# Designing a minibinder for a YugN-like protein

A phenylalanine on a surface loop is the landmark of this site on a YugN-like family protein from Paenibacillus. Nearby lie two tryptophans and strands bearing both nonpolar and charged side chains. The binder is a helical protein of 64 residues.

Target: MIIDDSGLKGLQAELADLDESSEKLGFVRWQWEYYRATYDLKIEDQPNREDYFLRINTRAVEGKLENPSAVLAVEDVYIGRASFPHGLDYESPIPDAILKSAKQKLAALKQLLA

Starting binder: QSLKERLKEALEEIKEIAKEKGISEEEYIKFFFGEDYYSYMSYAKSIEELEKVFKYVKEELKKV

In silico complex, binder last:
Amino acid sequence: MIIDDSGLKGLQAELADLDESSEKLGFVRWQWEYYRATYDLKIEDQPNREDYFLRINTRAVEGKLENPSAVLAVEDVYIGRASFPHGLDYESPIPDAILKSAKQKLAALKQLLA
Amino acid sequence: QSLKERLKEALEEIKEIAKEKGISEEEYIKFFFGEDYYSYMSYAKSIEELEKVFKYVKEELKKV
């Protein structure tokens, strides 16, 4: 599921600032190449024994991800159900409480980056 | 040993296993990130959970 109303799409920040702000909220960054990174946050639905991942896709618009002053732009924001040992399930419905929690984290991140 | 420290070690171990196996960087990326293994390992709640996920990922790497 894409979260279209995150308020983050197109936001630009230096890698160091994005890492610091996202880490405060529990996000973990990974990257697959010098110019792209994702920031993932696990959101637990313990009563239903389900886990969800909020995923912020970013792309370097200035510099490379080995440089703390590289500038990243936020692309799309996704939320998917954990389906270990398979990749995230973006097709299953997201419970309203989980989506609300995700949007609260996104708003908090946007505020930290302001 | 903290969970964060064990995660760091486990991530390096997977990388070293891939190097020893001769897996190309492209194949490693497709393997490790394509099924979100990094995310599952990074968000394990305990060292016990991390070791279970890590064991599974190591077994799958043998098949590449």

All structures here are computed, as is every verdict on whether binding rises, falls or holds; nothing is measured. Each design is compared with the template, the best binder so far. Substitutions are always in the binder.

## Design 1: E49→Y

What does E49→Y do in helix 4?

Prediction: It is expected to hurt binding. E49 has no steady contact with the target, and the variant cannot be placed confidently, so contacts offer no explanation. The template stays.

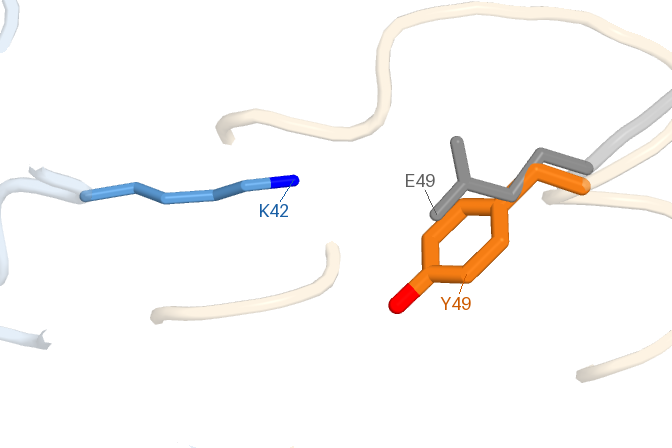
E49→Y overlaid on the template near target K42, with the old side chain gray, the new one orange and target residues blue. These views use one predicted model apiece and draw its polar contacts as dashes; the text goes by what most predictions agree on, which may be fewer bonds.

## Design 2: K4→Y

How does K4→Y fare in helix 1?

Prediction: Affinity is expected to fall. K4 only grazes target E23, and the variant's pose is uncertain. Losing a weak charge attraction might matter, but the cause is unclear. The lysine stays.

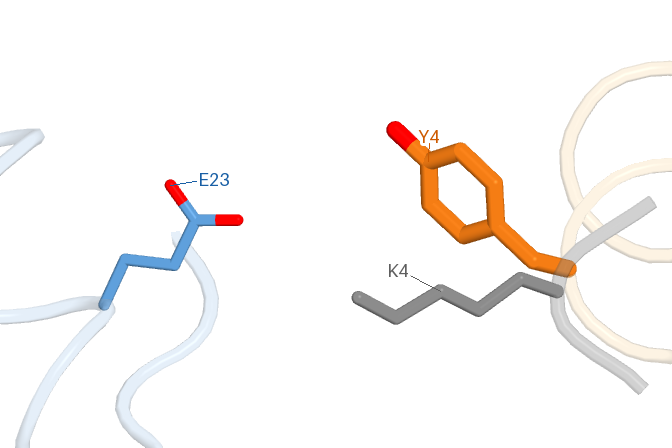
K4→Y beside target E23.

## Design 3: Y43→F

What follows from Y43→F in helix 3?

Prediction: It is predicted to improve binding greatly. Y43 packs against target V28, D40, L41, K42 and F53 and hydrogen-bonds to the backbone of G26, V28 and D40. Phenylalanine keeps the packing and loses those bonds, while its own backbone bonds to target K42. Binder S39 loses its bond to target R55.

Burying a hydroxyl means stripping away its water, and here the hydrogen bonds may not repay that cost. This becomes the template.

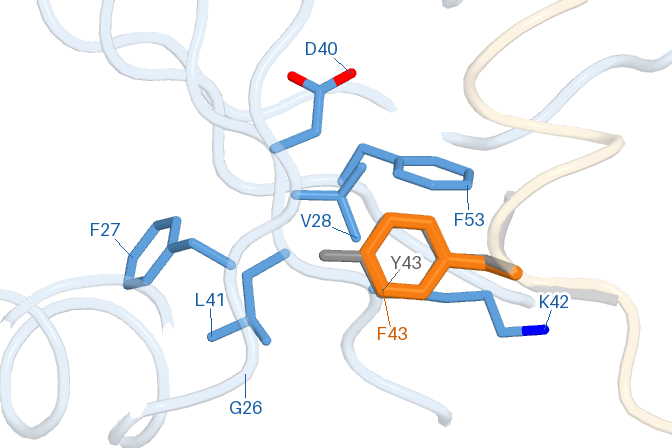
Y43→F among target G26, V28, D40, L41, K42 and F53.

## Design 4: F33→V and F43→E

What happens with F33→V in helix 2 and F43→E in helix 3?

Prediction: The pair is expected to reduce affinity sharply. No reliable pose emerges. Valine offers less surface than the ring lying against target W30 and W32, and glutamate could bury a charge near target D40. Either may be responsible, and neither is kept.

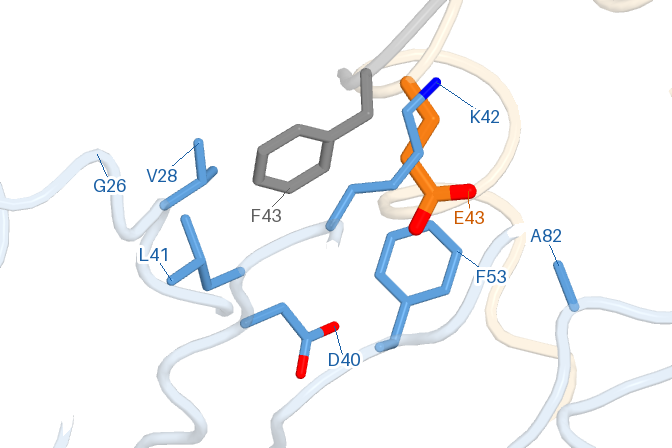
F43→E overlaid on the template near target V28, D40, K42 and F53.

## Design 5: D36→M

How does D36→M play out in the loop before helix 3?

Prediction: Binding is predicted to be severely impaired. D36 forms a salt bridge with target R55 and a hydrogen bond to the L88 backbone. Methionine rests against target F53, R55, G87 and L88 but makes neither bond, and the added packing appears to be poor compensation. D36 stays.

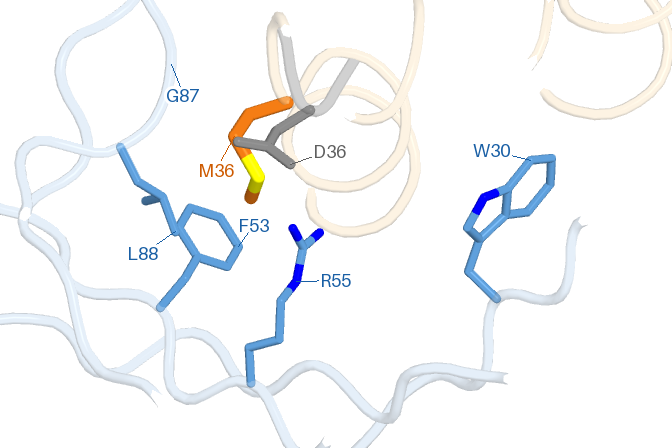
D36→M near target F53, R55, G87 and L88.

## Design 6: F32→R

What is the effect of F32→R in helix 2?

Prediction: It is expected to hurt. Neither side chain touches the target steadily, yet neighbouring binder F33 loses contact with target W30 and W32. Other contacts form, but arginine may unsettle how this helix sits. The template is unchanged.

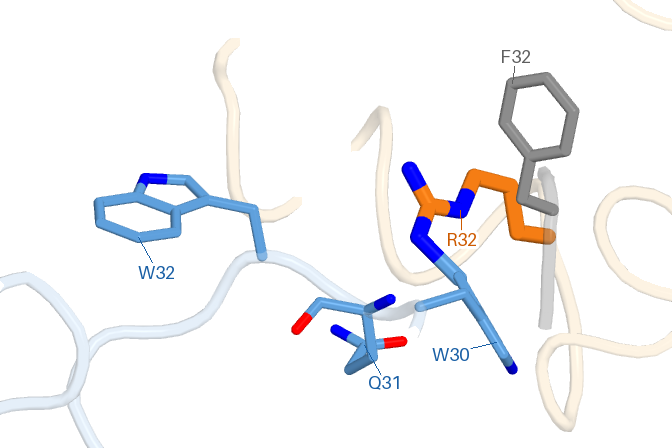
F32→R near target W30, Q31 and W32.

## Design 7: D36→M and Y56→H

What if the loop substitution D36→M is paired with Y56→H in helix 4?

Prediction: Together they are predicted to impair binding. Methionine again gives up the bridge to target R55, while histidine preserves the tyrosine's packing against target F84 and P85. The setback is smaller than with D36→M alone, hinting that histidine softens it. Both are dropped.

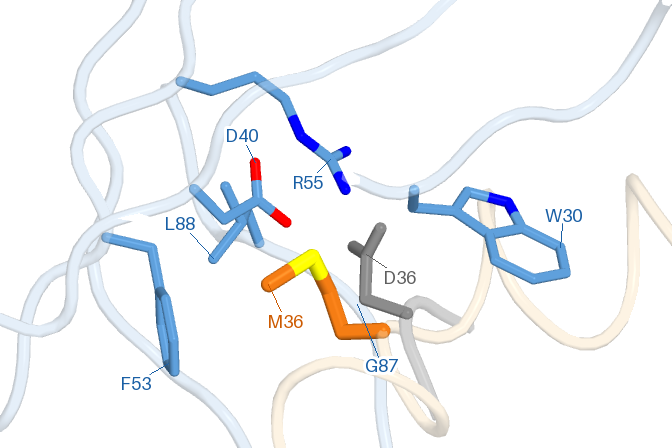
D36→M near target D40, F53, R55 and L88.

## Design 8: Y40→V

How does Y40→V fare in helix 3?

Prediction: A large loss of affinity is expected. Y40 lies against target F53, A82, F84 and H86 and hydrogen-bonds to the backbone of S83, F84 and H86. The variant's placement is uncertain, but valine has no hydroxyl and is probably too short to fill this space. Y40 stays.

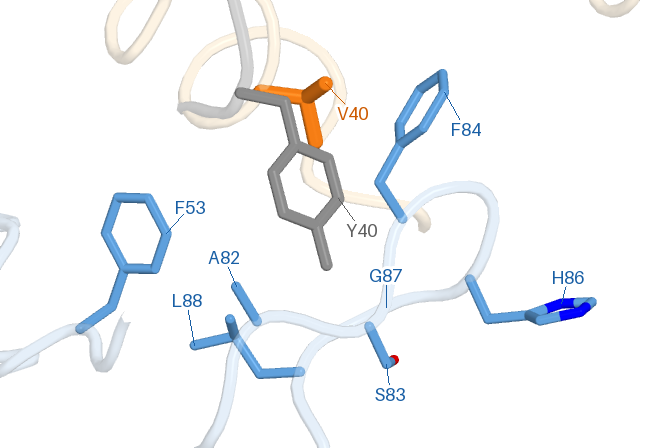
Y40→V overlaid on the template near target F53, A82, S83, F84 and H86.

## Design 9: D36→E

What does D36→E do in the loop?

Prediction: It is expected to hurt badly. Glutamate keeps the bridge to target R55, but loses the L88 backbone bond and brings its charge close to target D40. With methionine also unfavorable, this position seems to need both the charge and the short reach of aspartate, which is retained.

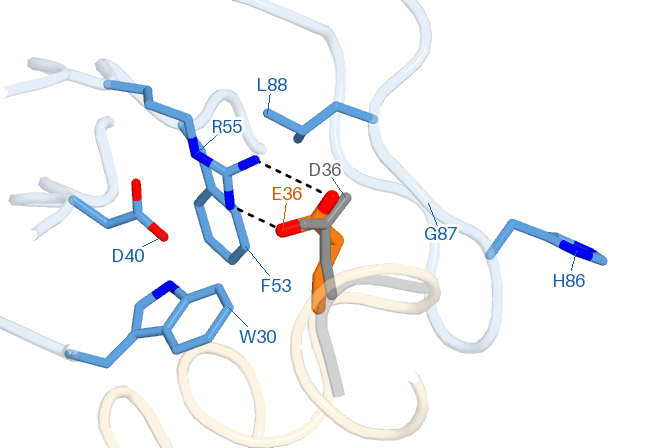
D36→E near target D40, R55, G87 and L88.

## Design 10: F33→R

What comes of F33→R in helix 2?

Prediction: It is expected to enhance affinity. Both side chains pack against target W30 and W32, so the contacts alone do not explain the gain. Arginine's flat, positive tip can attract aromatic rings, and this cation–π interaction is a plausible reason. R33 joins the template.

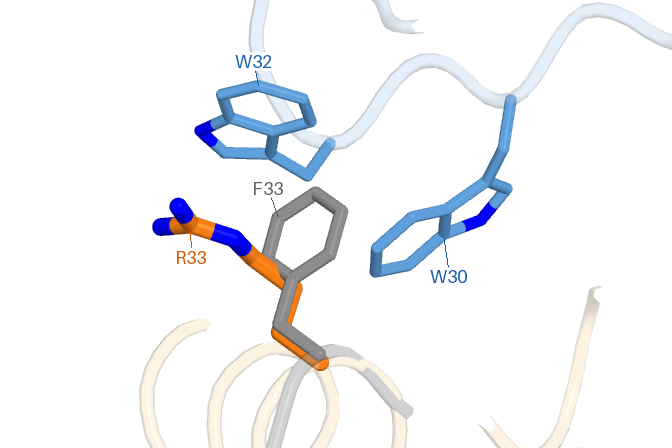
F33→R beside target W30 and W32.

## Design 11: F43→Q

How does F43→Q affect helix 3's fit?

Prediction: It is predicted to impair binding severely, and the pose becomes uncertain. A flexible, polar side chain probably cannot replace the ring's packing against target V28, L41 and F53. This fits the earlier preference for phenylalanine over tyrosine, and F43 stays.

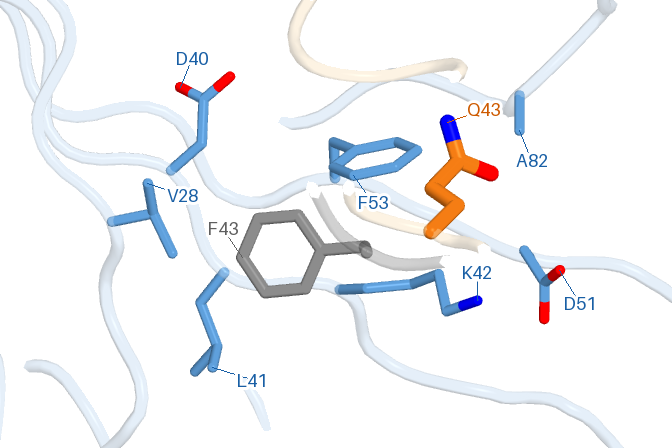
F43→Q overlaid on the template near target V28, L41, K42 and F53.

## Design 12: Y38→G and Y40→F

What do Y38→G and Y40→F do together in helix 3?

Prediction: They are expected to reduce affinity. Glycine gives up Y38's packing on target V28 and W30 and may loosen the helix. F40 still packs, but no longer hydrogen-bonds to the backbone of target S83, F84 and H86. Either loss could matter, and the template stands.

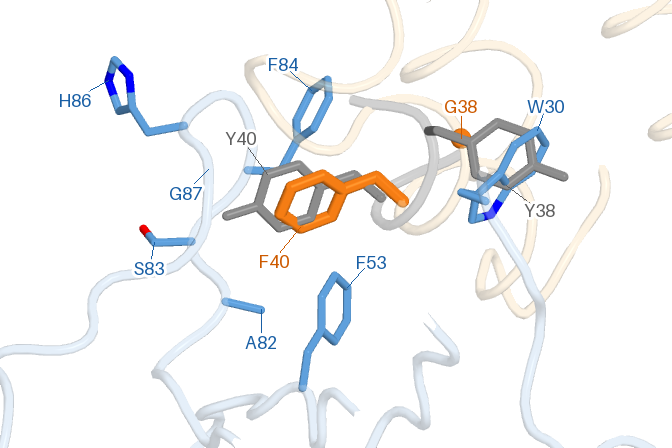
Y38→G and Y40→F near target W30, F53, S83, F84 and H86.

## Design 13: V53→I and Y56→S

How do V53→I and Y56→S fare in helix 4?

Prediction: The pair is expected to help. Both positions still touch target F84, though serine loses P85. Binder Y37 now packs against both of these residues and bonds to the P85 backbone. The new side chains may let this loop seat better, but their contributions cannot be separated. Both carry forward.

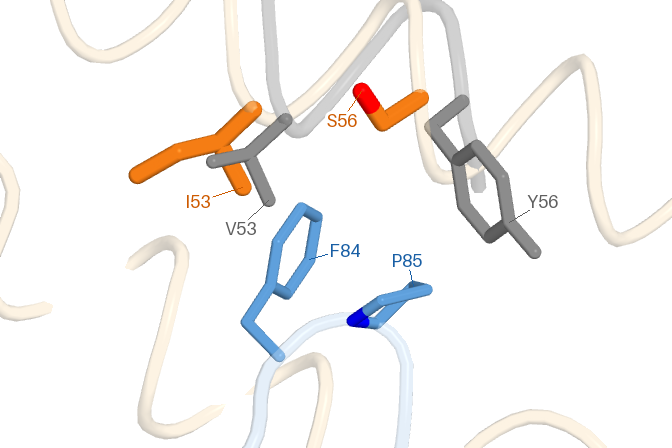
V53→I and Y56→S beside target F84 and P85.

## Design 14: R33→S, Y38→L, K45→R and E60→K

What results from R33→S, Y38→L, K45→R and E60→K, spread from helix 2 to helix 4?

Prediction: Affinity is expected to drop steeply. Serine only brushes target W32, leucine keeps W30 but loses V28, and K60 gives up P85. In the loop after helix 3, R45 trades the lysine's salt bridge with target E44 for one with D51 and approaches the like-charged K42. No single cause is isolated, and none of the four is kept.

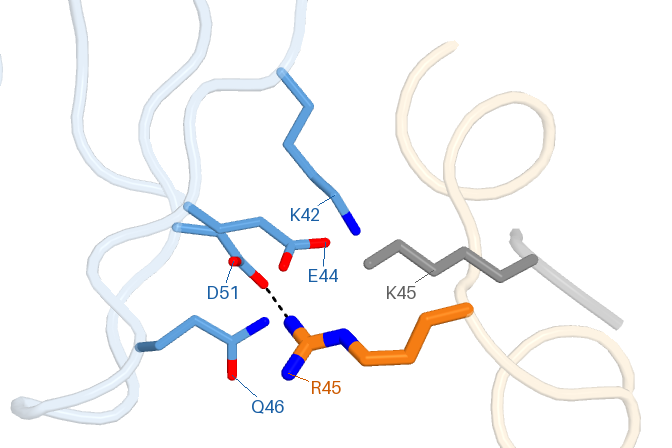
K45→R near target K42, E44, Q46 and D51.

## Design 15: F32→M, E35→G, Y38→H and S39→T

What results from F32→M and E35→G in helix 2, with Y38→H and S39→T in helix 3?

Prediction: The set is predicted to improve binding. Methionine packs on target W30, which F32 only skims. Threonine keeps the serine's contacts with target D40 and F53, adds packing on D40 and restores the bond to R55. Glycine loses the bond to the target G87 backbone, and histidine keeps W30 but loses V28. The gains apparently outweigh the losses, though credit belongs to the group. All four enter the template.

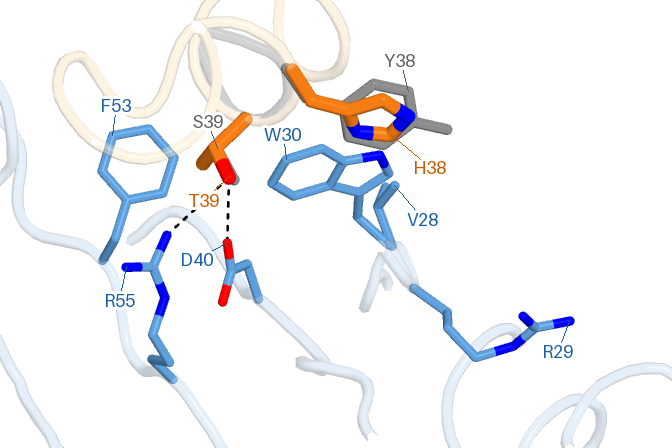
Y38→H and S39→T near target V28, W30, D40, F53 and R55.

## Design 16: E49→Y

What does E49→Y do in helix 4 of this template?

Prediction: Binding is expected to stay about the same. E49 grazes target K42, and tyrosine finds no steady partner. New contacts elsewhere, including a salt bridge from binder R33 to target E33, bring no net gain. The contrast with design 1 suggests that the effect depends on the surrounding sequence. The template stays.

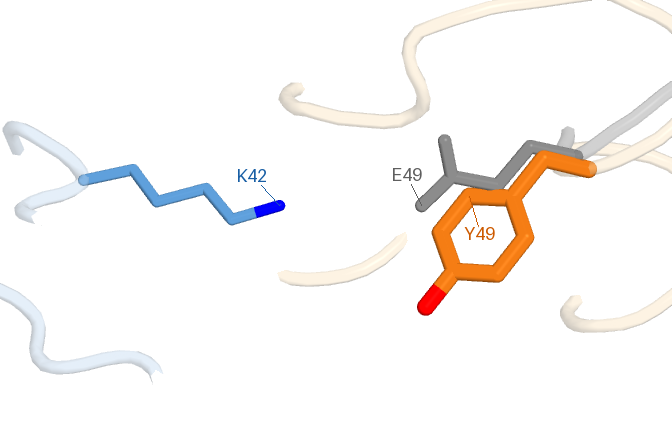
E49→Y near target K42.

## What the target wants

The best binder overall is design 15, carrying F32→M, F33→R, E35→G, Y38→H, S39→T, Y43→F, V53→I and Y56→S. Its modelled interface is confident, and it is predicted to bind far better than the start.

Final binder: QSLKERLKEALEEIKEIAKEKGISEEEYIKFMRGGDYHTYMSFAKSIEELEKIFKSVKEELKKV

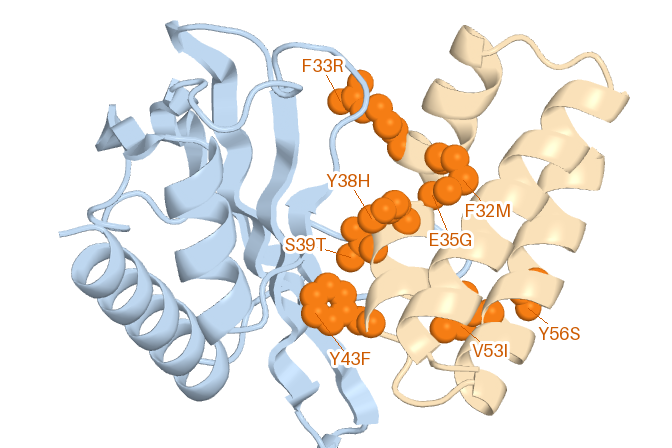
The final complex, with the target pale blue, the binder pale orange and side chains that differ from the start as orange spheres.

The predictions favor two aromatic anchors on helix 3: a nonpolar phenylalanine at binder position 43, against target V28, L41 and F53, and a tyrosine at 40, whose hydroxyl can reach the loop backbone around target F84. They also favor a short aspartate at 36, paired with target R55, and an arginine at 33 against target W30 and W32.

Support for the remaining positions comes from combined substitutions. Binder M32 and H38 cover target W30, T39 bonds to target D40 and R55, and binder Y37, I53 and S56 gather around target F84.

The predictions argue against polar side chains at binder position 43, a small one at 40, a longer or uncharged one at 36, and arginine at 32. Tyrosines at the peripheral positions 4 and 49 offer no predicted benefit.